Refining a nanobody against a bacterial sigma factor

The binder covers a mostly helical surface of an RNA polymerase sigma factor from Mycoplasmatota, where aromatic and methionine side chains lie among charged ones. Nothing here is measured: structures and outcomes alike are computed.

Target: MILDKHQIEQLKNRNEALFETIYEETKRGVYSMIFSIVKDHAQSEDLMQDVYMRMLIKIDQYKVGTNFKNWLLQIAKNQAIDAYRRDKKFQHMDDETIHHMESSRDENPEEEDQFNRMLSVLDDLEKTIVILKVVDDMSHKDIAKIVNKPLGTVLWLYQRALNKLKAYQGDVS

Starting nanobody: EVQLVESGGGLVQTGDSLRLSCAASGSIFKLGNYAWFRQAPGKQRELVARVRFTGSIDYADFAKVRFTISRDTAKQTVYLQMSSLRPEDTAVYYCAVSQGRFDYWGQGTQVTVSS

The predicted pose of the binder on its target:
């Protein structure tokens, strides 16, 4: 995904349709990046909003003609790391707060439920690599940089993830 | 700047249903975390329900069976469907939107449930 100068101006002007397009095309990679760091669903949901708010605030820092998904994933990584560091001081407060509220996932379409079930057989890093490769069309080299792992490790994890997914399809049929 | 306008409140009887609406304007609707709060006379304002930017929904314990929060991006509106209303649900209901803290509030709509 590459944004041109007109799309950048549309985002500066809070264009709803362009925002929705960007969100739908990037949400899985962004969520997976955040979750791989903070390991908590509720915190990852809250950080999703922070990432897209920061995207709008920092849009002038995006270099026209470069890969926009890579730029956004770097924001997501930075926000997740910052939140992880802060949360070490407040690790046990979340359980008491959550006790007064019950969560549901009303907005999950049937297609997303199937996709999420398929990915549930993967560990967090495998899931992130698969999403970034398959959904976001990133090179393994770029994935290695963003997840901070050697390219050979990323290639091996991707292959292992594919093997787990093939086994899952055989079991569920 | 975000503006929130609640509507749909009124006087109803115990057991009735009522649908509250919150029309939002002034920012990207999809990006907001929206919530309904309520405040009864002499009590602190309390969360009723929240719908996050991602579509994830949380309910207060008293609301999880009888109330449903939803949103309609095309109409830029957040709803609270209330059913099996009780006198203790009598309160001013507020719509709010946030970026981690609820920074924008509507003026509120009165819901009164008679016995």
């Amino acid at each position: 995904m590459i944004l041109d100068k007109h799309q950048i101006e549309q985002l500066k002007n809070r264009n709803e349709a362009l925002f929705e397009t960007i969100y739908e095309e990037t949400k899985r990679g962004v969520y997976s990046m955040i979750f791989s760091i903070v390991k908590d669903h509720a915190q990852s949901e809250d950080l999703m909003q922070d990432v897209y708010m920061r995207m709008l605030i920092k849009i002038d820092q995006y270099k026209v003609g470069t890969n926009f998904k890579n730029w956004l994933l770097q924001i997501a990584k930075n926000q997740a790391i910052d939140a992880y560091r802060r949360d070490k001081k407040f690790q046990h407060m979340d359980d008491e707060t959550i006790h007064h509220m019950e969560s549901s996932r009303d907005e999950n379409p049937e297609e997303e439920d199937q996709f999420n079930r398929m990915l549930s057989v993967l560990d967090d890093l495998e899931k992130t690599i698969v999403i970034l490769k398959v959904v976001d069309d990133m090179s393994h080299k770029d994935i290695a940089k963003i997840v901070n792992k050697p390219l050979g490790t990323v290639l091996w994890l991707y292959q292992r993830a594919l093997n787990k997914l093939k086994a899952y399809q055989g079991d569920v049929s | 700047e975000v503006q929130l306008v609640e509507s749909g409140g009124g006087l109803v009887q115990t057991g009735d249903s009522l649908r509250l609406s919150c029309a939002a304007s002034g920012s990207i609707f999809k990006l907001g975390n929206y919530a309904w709060f309520r405040q009864a006379p002499g009590k602190q304002r309390e969360l009723v329900a929240r719908v996050r930017f991602t579509g994830s929904i949380d309910y207060a314990d008293f609301a999880k069976v009888r109330f449903t929060i939803s949103r309609d991006t095309a109409k830029q509106t957040v709803y609270l469907q209330m059913s099996s209303l009780r006198p203790e649900d009598t309160a001013v209901y507020y719509c709010a939107v946030s970026q981690g803290r609820f920074d924008y509030w509507g003026q509120g709509t009165q819901v009164t449930v008679s016995s």

Numbering is sequential along each chain, not an antibody scheme. Residues are the nanobody's unless labelled as the target's. Each step modifies the running best, initially the starting nanobody.

Q: Where do p.Lys30Arg and p.Gly32Ala together land relative to the running best?

A: Above it in the prediction, and both carry forward. In CDR1, Lys30 lies against target Phe19, Glu20 and Tyr23; Arg30 keeps Phe19 and forms a salt bridge with Glu20. Position 32 only grazes target Gln49 either way. The charge pairing plausibly helps, though neither change is isolated.

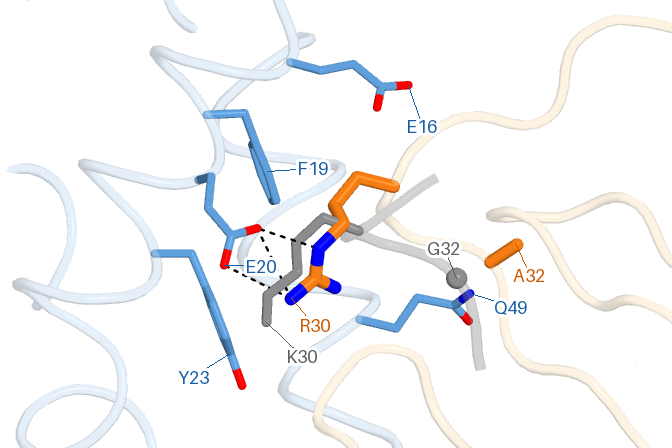
Changes p.Lys30Arg and p.Gly32Ala near target Phe19, Glu20 and Gln49, with old side chains gray, new ones orange and target residues blue. The close-ups each come from a single predicted structure, whose polar contacts are dashed; some don't hold up in repeat predictions, and the text doesn't count them.

Q: Quick check on p.Arg30Tyr, p.Phe53Trp and p.Thr54Trp: gain, loss, or wash?

A: A large predicted loss, with no reliable placement. In CDR2, Phe53 nestles among target Tyr23, Met48, Gln49 and Tyr52, while Thr54 hydrogen-bonds to target Glu45. Two tryptophans may crowd this patch, and tyrosine cannot keep Arg30's salt bridge.

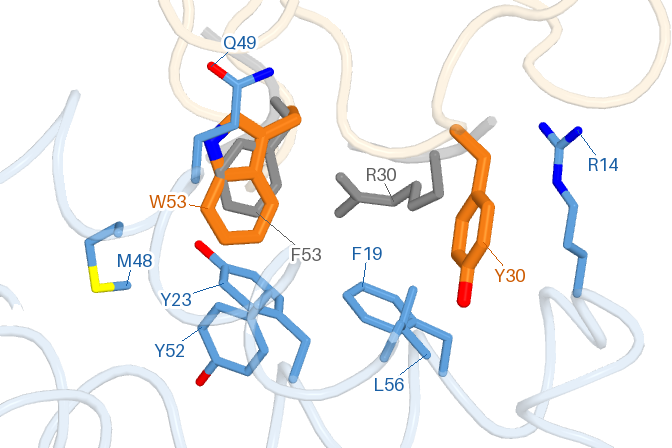
Changes p.Phe53Trp and p.Arg30Tyr near target Phe19, Tyr23 and Tyr52.

Q: Claim: p.Ile57Thr with p.Ser98Phe improves predicted binding. Agree or disagree?

A: Disagree; it is predicted to bind worse. CDR2's Ile57 brushes target Ser104 and Arg105, whereas threonine makes no lasting contact. In CDR3, position 98 keeps its backbone hydrogen bond to target Gln49. These small differences hardly explain the decline.

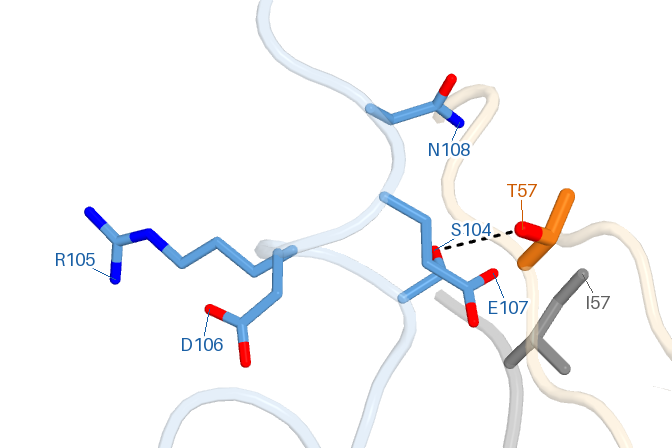
Change p.Ile57Thr near target Ser104 and Arg105.

Q: Are p.Ser27Asp, p.Ser56Asp and p.Gln99Met together enhancing, neutral, or detrimental to predicted affinity?

A: Enhancing, and all three are kept. CDR1's Asp27 forms a salt bridge with target Arg14, where serine had no steady partner. CDR2's position 56, already against target Glu45, adds a hydrogen bond to target His41, though it now puts two negative charges close together. CDR3's position 99 remains marginal. The new polar contacts may outweigh the repulsion.

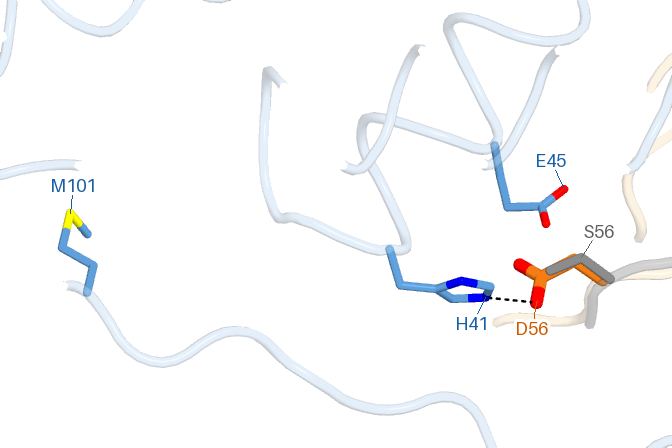
Change p.Ser56Asp near target His41 and Glu45.

Q: Where does the variant with p.Arg52Lys and p.Met99Ser land?

A: Far below the running best in the prediction, without a dependable pose. CDR2's Arg52 rests on target Glu45 and forms a salt bridge with target Asp46, while Met99 only skims target Gln49. Lysine keeps the charge, so arginine's reach and shape may matter, although Ser99 could contribute.

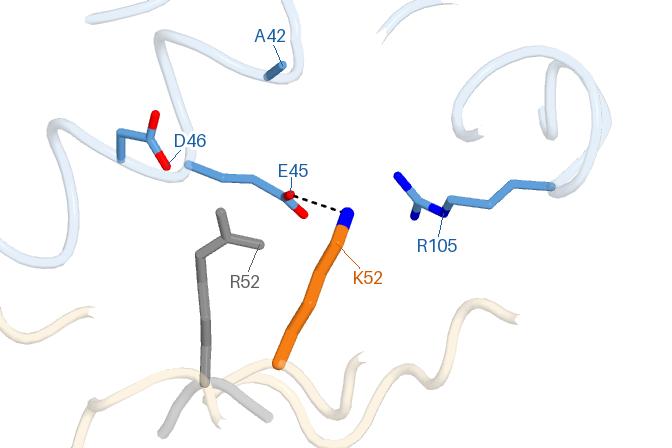
Change p.Arg52Lys near target Glu45 and Asp46.

Q: For p.Arg52Ile with p.Met99Asn, is it a gain, a loss, or a wash?

A: A large predicted loss, and the placement is uncertain. Short, uncharged isoleucine cannot pair with target Asp46. Met99 is replaced too, so the blame cannot be apportioned.

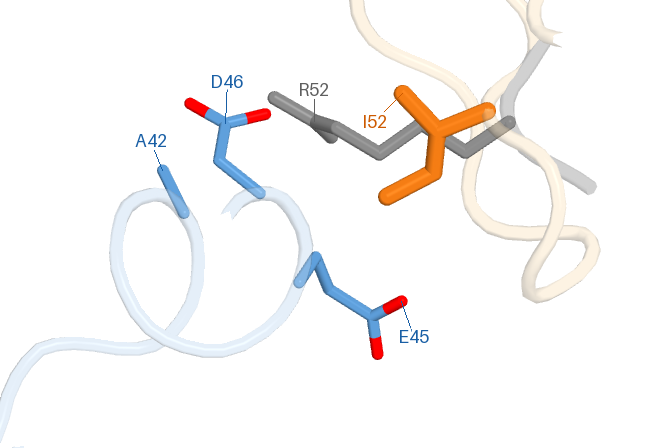
Change p.Arg52Ile, overlaid on the earlier pose, near target Glu45 and Asp46.

Q: Claim: p.Phe53Asp with p.Asp56Glu beats the running best. Agree or disagree?

A: Disagree; predicted binding is much worse, and no trustworthy pose emerges. Burying aspartate in Phe53's largely nonpolar niche is probably costly. The longer Glu56 might also disturb the bond to target His41.

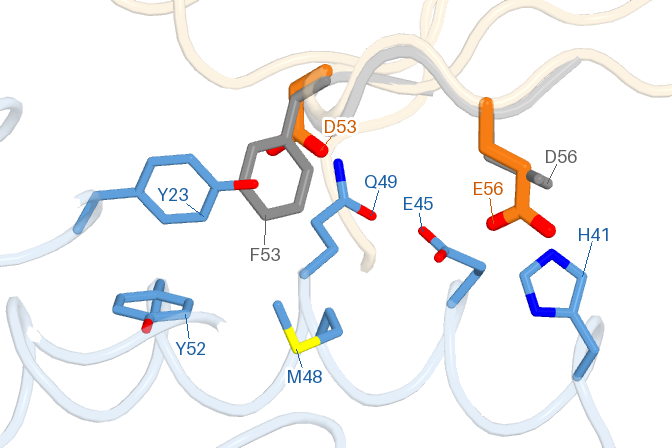
Changes p.Phe53Asp and p.Asp56Glu, overlaid on the earlier pose, near target Tyr23, His41 and Tyr52.

Q: How would you classify p.Asp27Ser, p.Phe29Asn and p.Phe53Met: enhancing, neutral, or detrimental?

A: Strongly detrimental in the prediction, leaving the pose unresolved. Ser27 gives up the charge that pairs with target Arg14. CDR1's Phe29 covers target Arg14, Glu16, Phe19 and Leu56, a span small, polar asparagine is unlikely to match. Met53 stays hydrophobic but lacks a flat ring.

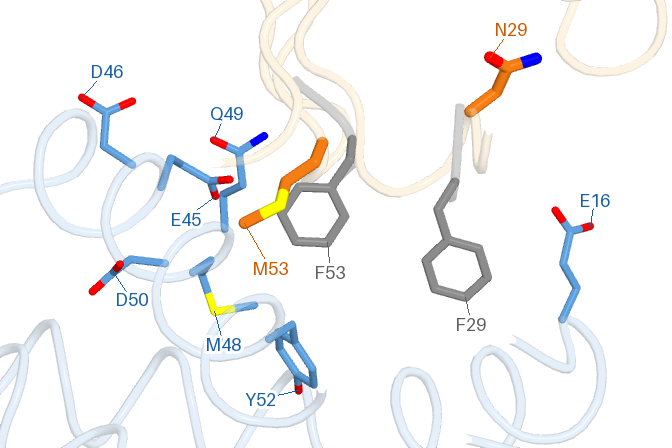
Changes p.Phe53Met and p.Phe29Asn, overlaid on the earlier pose, near target Glu16, Met48 and Tyr52.

Q: Where do p.Asp56Leu and p.Ser98Arg place the design?

A: Below the running best, by prediction. Leu56 leans on target Glu45 and Arg105, removing the repulsion but losing the bond to target His41. Arg98 keeps the backbone bond to target Gln49. New contacts elsewhere, with target Met101 and Ser103, apparently fail to compensate.

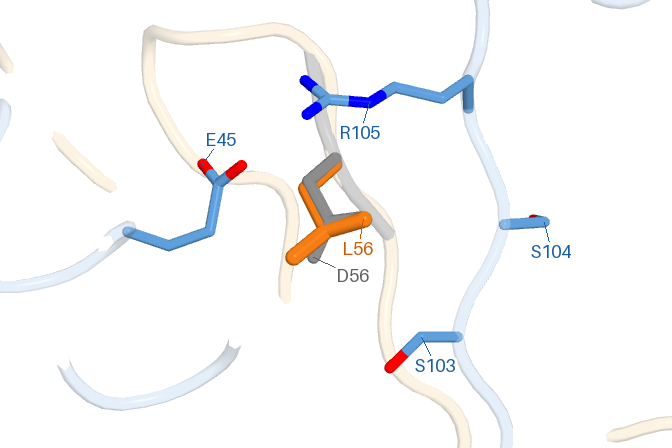
Change p.Asp56Leu, with the old binder overlaid on the new pose, near target Glu45 and Arg105.

Q: Gain, loss, or wash for p.Asp27Arg, p.Phe29Tyr and p.Arg52Tyr?

A: A predicted loss. Arg27 and Tyr52 forfeit the salt bridges to target Arg14 and Asp46, though Tyr52 still rests on target Glu45. Tyr29 keeps target Arg14 and Leu56 but leaves Glu16 and Phe19. Any of these could contribute.

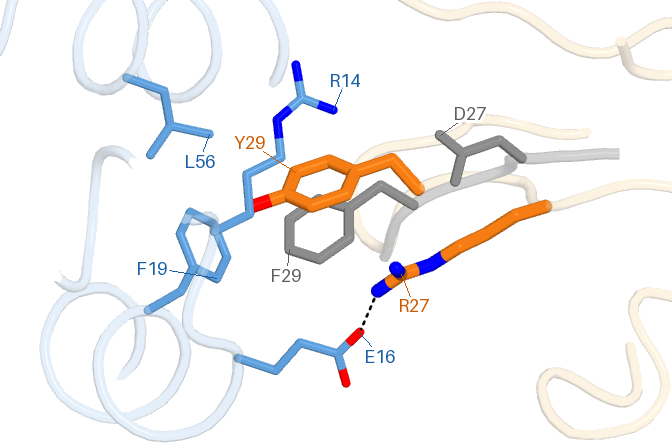
Changes p.Phe29Tyr and p.Asp27Arg, with the old binder overlaid on the new pose, near target Arg14 and Phe19.

Q: Claim: p.Phe29Leu, p.Phe53Ile and p.Thr54Gly strengthen predicted binding. Agree or disagree?

A: Disagree; it falls sharply, with no convincing pose. Both rings give way to smaller branched side chains, and glycine lacks Thr54's hydroxyl for target Glu45. Hydrophobicity alone may not fill these sites.

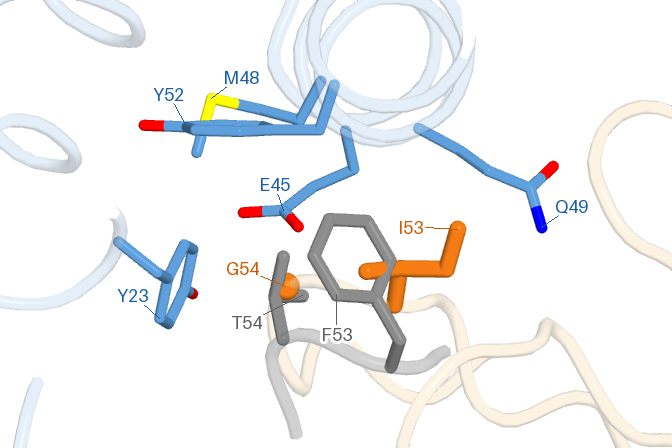
Changes p.Phe53Ile and p.Thr54Gly, overlaid on the earlier pose, near target Tyr23, Glu45 and Met48.

Q: Is the predicted effect of p.Leu31Arg, p.Phe53Leu and p.Asp56Glu enhancing, neutral, or detrimental?

A: Severely detrimental, and the binder cannot be placed reliably. CDR1's Leu31 sits among target Phe19, Tyr52 and Met53, probably poor company for a charge. Losing the ring at 53 and lengthening position 56 may add to the cost.

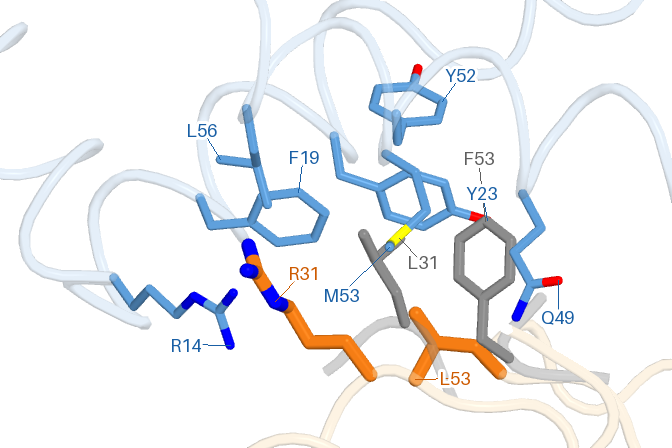
Changes p.Leu31Arg and p.Phe53Leu, overlaid on the earlier pose, near target Phe19, Tyr52 and Met53.

Q: Where does the combination of p.Ile28Phe, p.Ile57Thr and p.Ser98Phe land?

A: Above the running best in the prediction, so all three carry forward. Neither CDR1's position 28 nor position 57 steadily touches the target, before or after. Phe98 retains the backbone bond to target Gln49, and Met99 now meets target Met53. The contacts explain little. Two of these changes fared worse in the third step, so Phe28 or the altered background may matter.

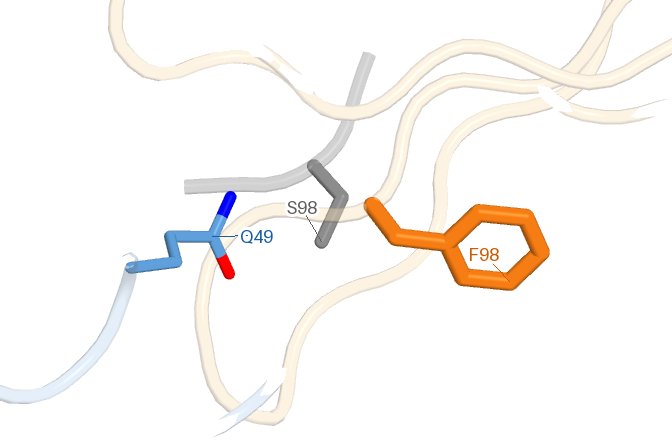
Change p.Ser98Phe near target Gln49.

Q: Do p.Asp27Gln, p.Thr54Ile and p.Gly100Ser bring a gain, a loss, or a wash?

A: A large predicted loss. Neutral Gln27 only grazes target Arg14, Ile54 touches target Glu45 without hydrogen-bonding, and CDR3's position 100 loses its backbone bond to target Gln49. The binder shifts, with Phe28 taking Phe29's place against target Arg14, Glu16 and Phe19.

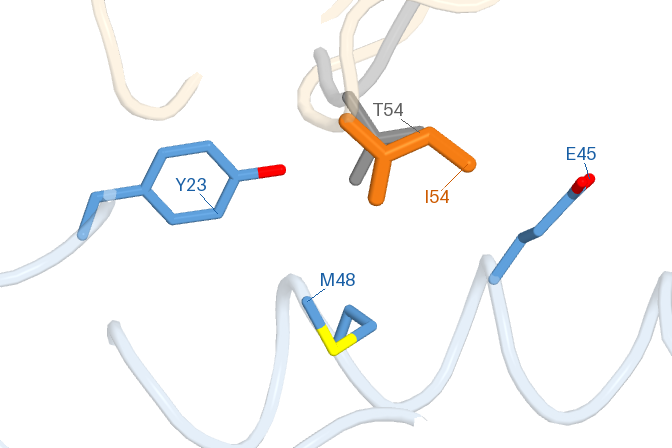
Change p.Thr54Ile near target Tyr23, Glu45 and Met48.

Q: Claim: p.Asp27Thr, p.Asn33Ser and p.Arg52Asn make a better binder. Agree or disagree?

A: Disagree; it is predicted to bind far worse. The salt bridges to target Arg14 and Asp46 vanish, though Asn52 hydrogen-bonds to target Glu45. CDR1's position 33 stays peripheral. Phe28 again displaces Phe29, suggesting that Asp27, replaced in both shifted variants, helps position the loop.

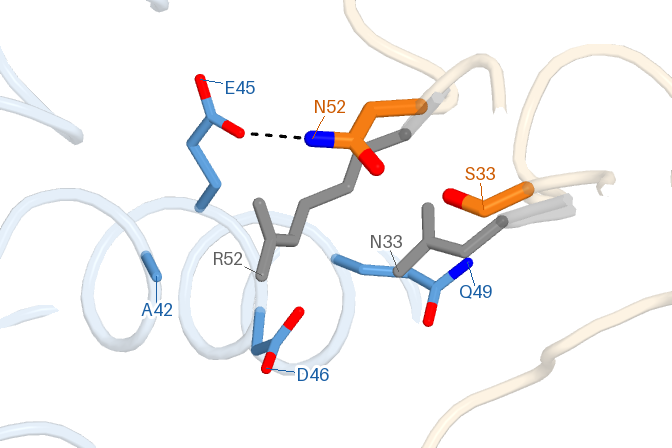
Changes p.Arg52Asn and p.Asn33Ser near target Glu45, Asp46 and Gln49.

The overall best comes from the thirteenth step and combines p.Ser27Asp, p.Ile28Phe, p.Lys30Arg, p.Gly32Ala, p.Ser56Asp, p.Ile57Thr, p.Ser98Phe and p.Gln99Met. Its predicted binding far exceeds the start's, with a confidently modelled interface.

Final nanobody: EVQLVESGGGLVQTGDSLRLSCAASGDFFRLANYAWFRQAPGKQRELVARVRFTGDTDYADFAKVRFTISRDTAKQTVYLQMSSLRPEDTAVYYCAVFMGRFDYWGQGTQVTVSS

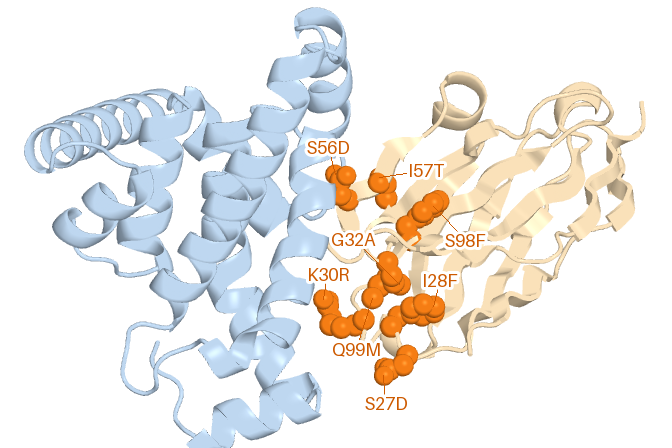
The final complex, with the target pale blue, the binder pale orange and side chains that differ from the start as orange spheres.

Because changes always come in groups, each position's preference is an inference. The predictions favor a hydrophobic center, with Phe29, Leu31 and Phe53 covering target Phe19, Tyr23, Met48, Tyr52, Met53 and Leu56. Around it they favor complementary charges: Asp27 for target Arg14, Arg30 for target Glu20, and Arg52 for target Asp46. Short polar side chains, Thr54 and Asp56, suit target Glu45 and His41 respectively, while the backbone at 31, 98 and 100 bonds to target Gln49. The predictions argue against putting charge in the center, swapping Phe29 or Phe53 even for other hydrophobic residues, giving up the salt bridges, or replacing Arg52 even with lysine.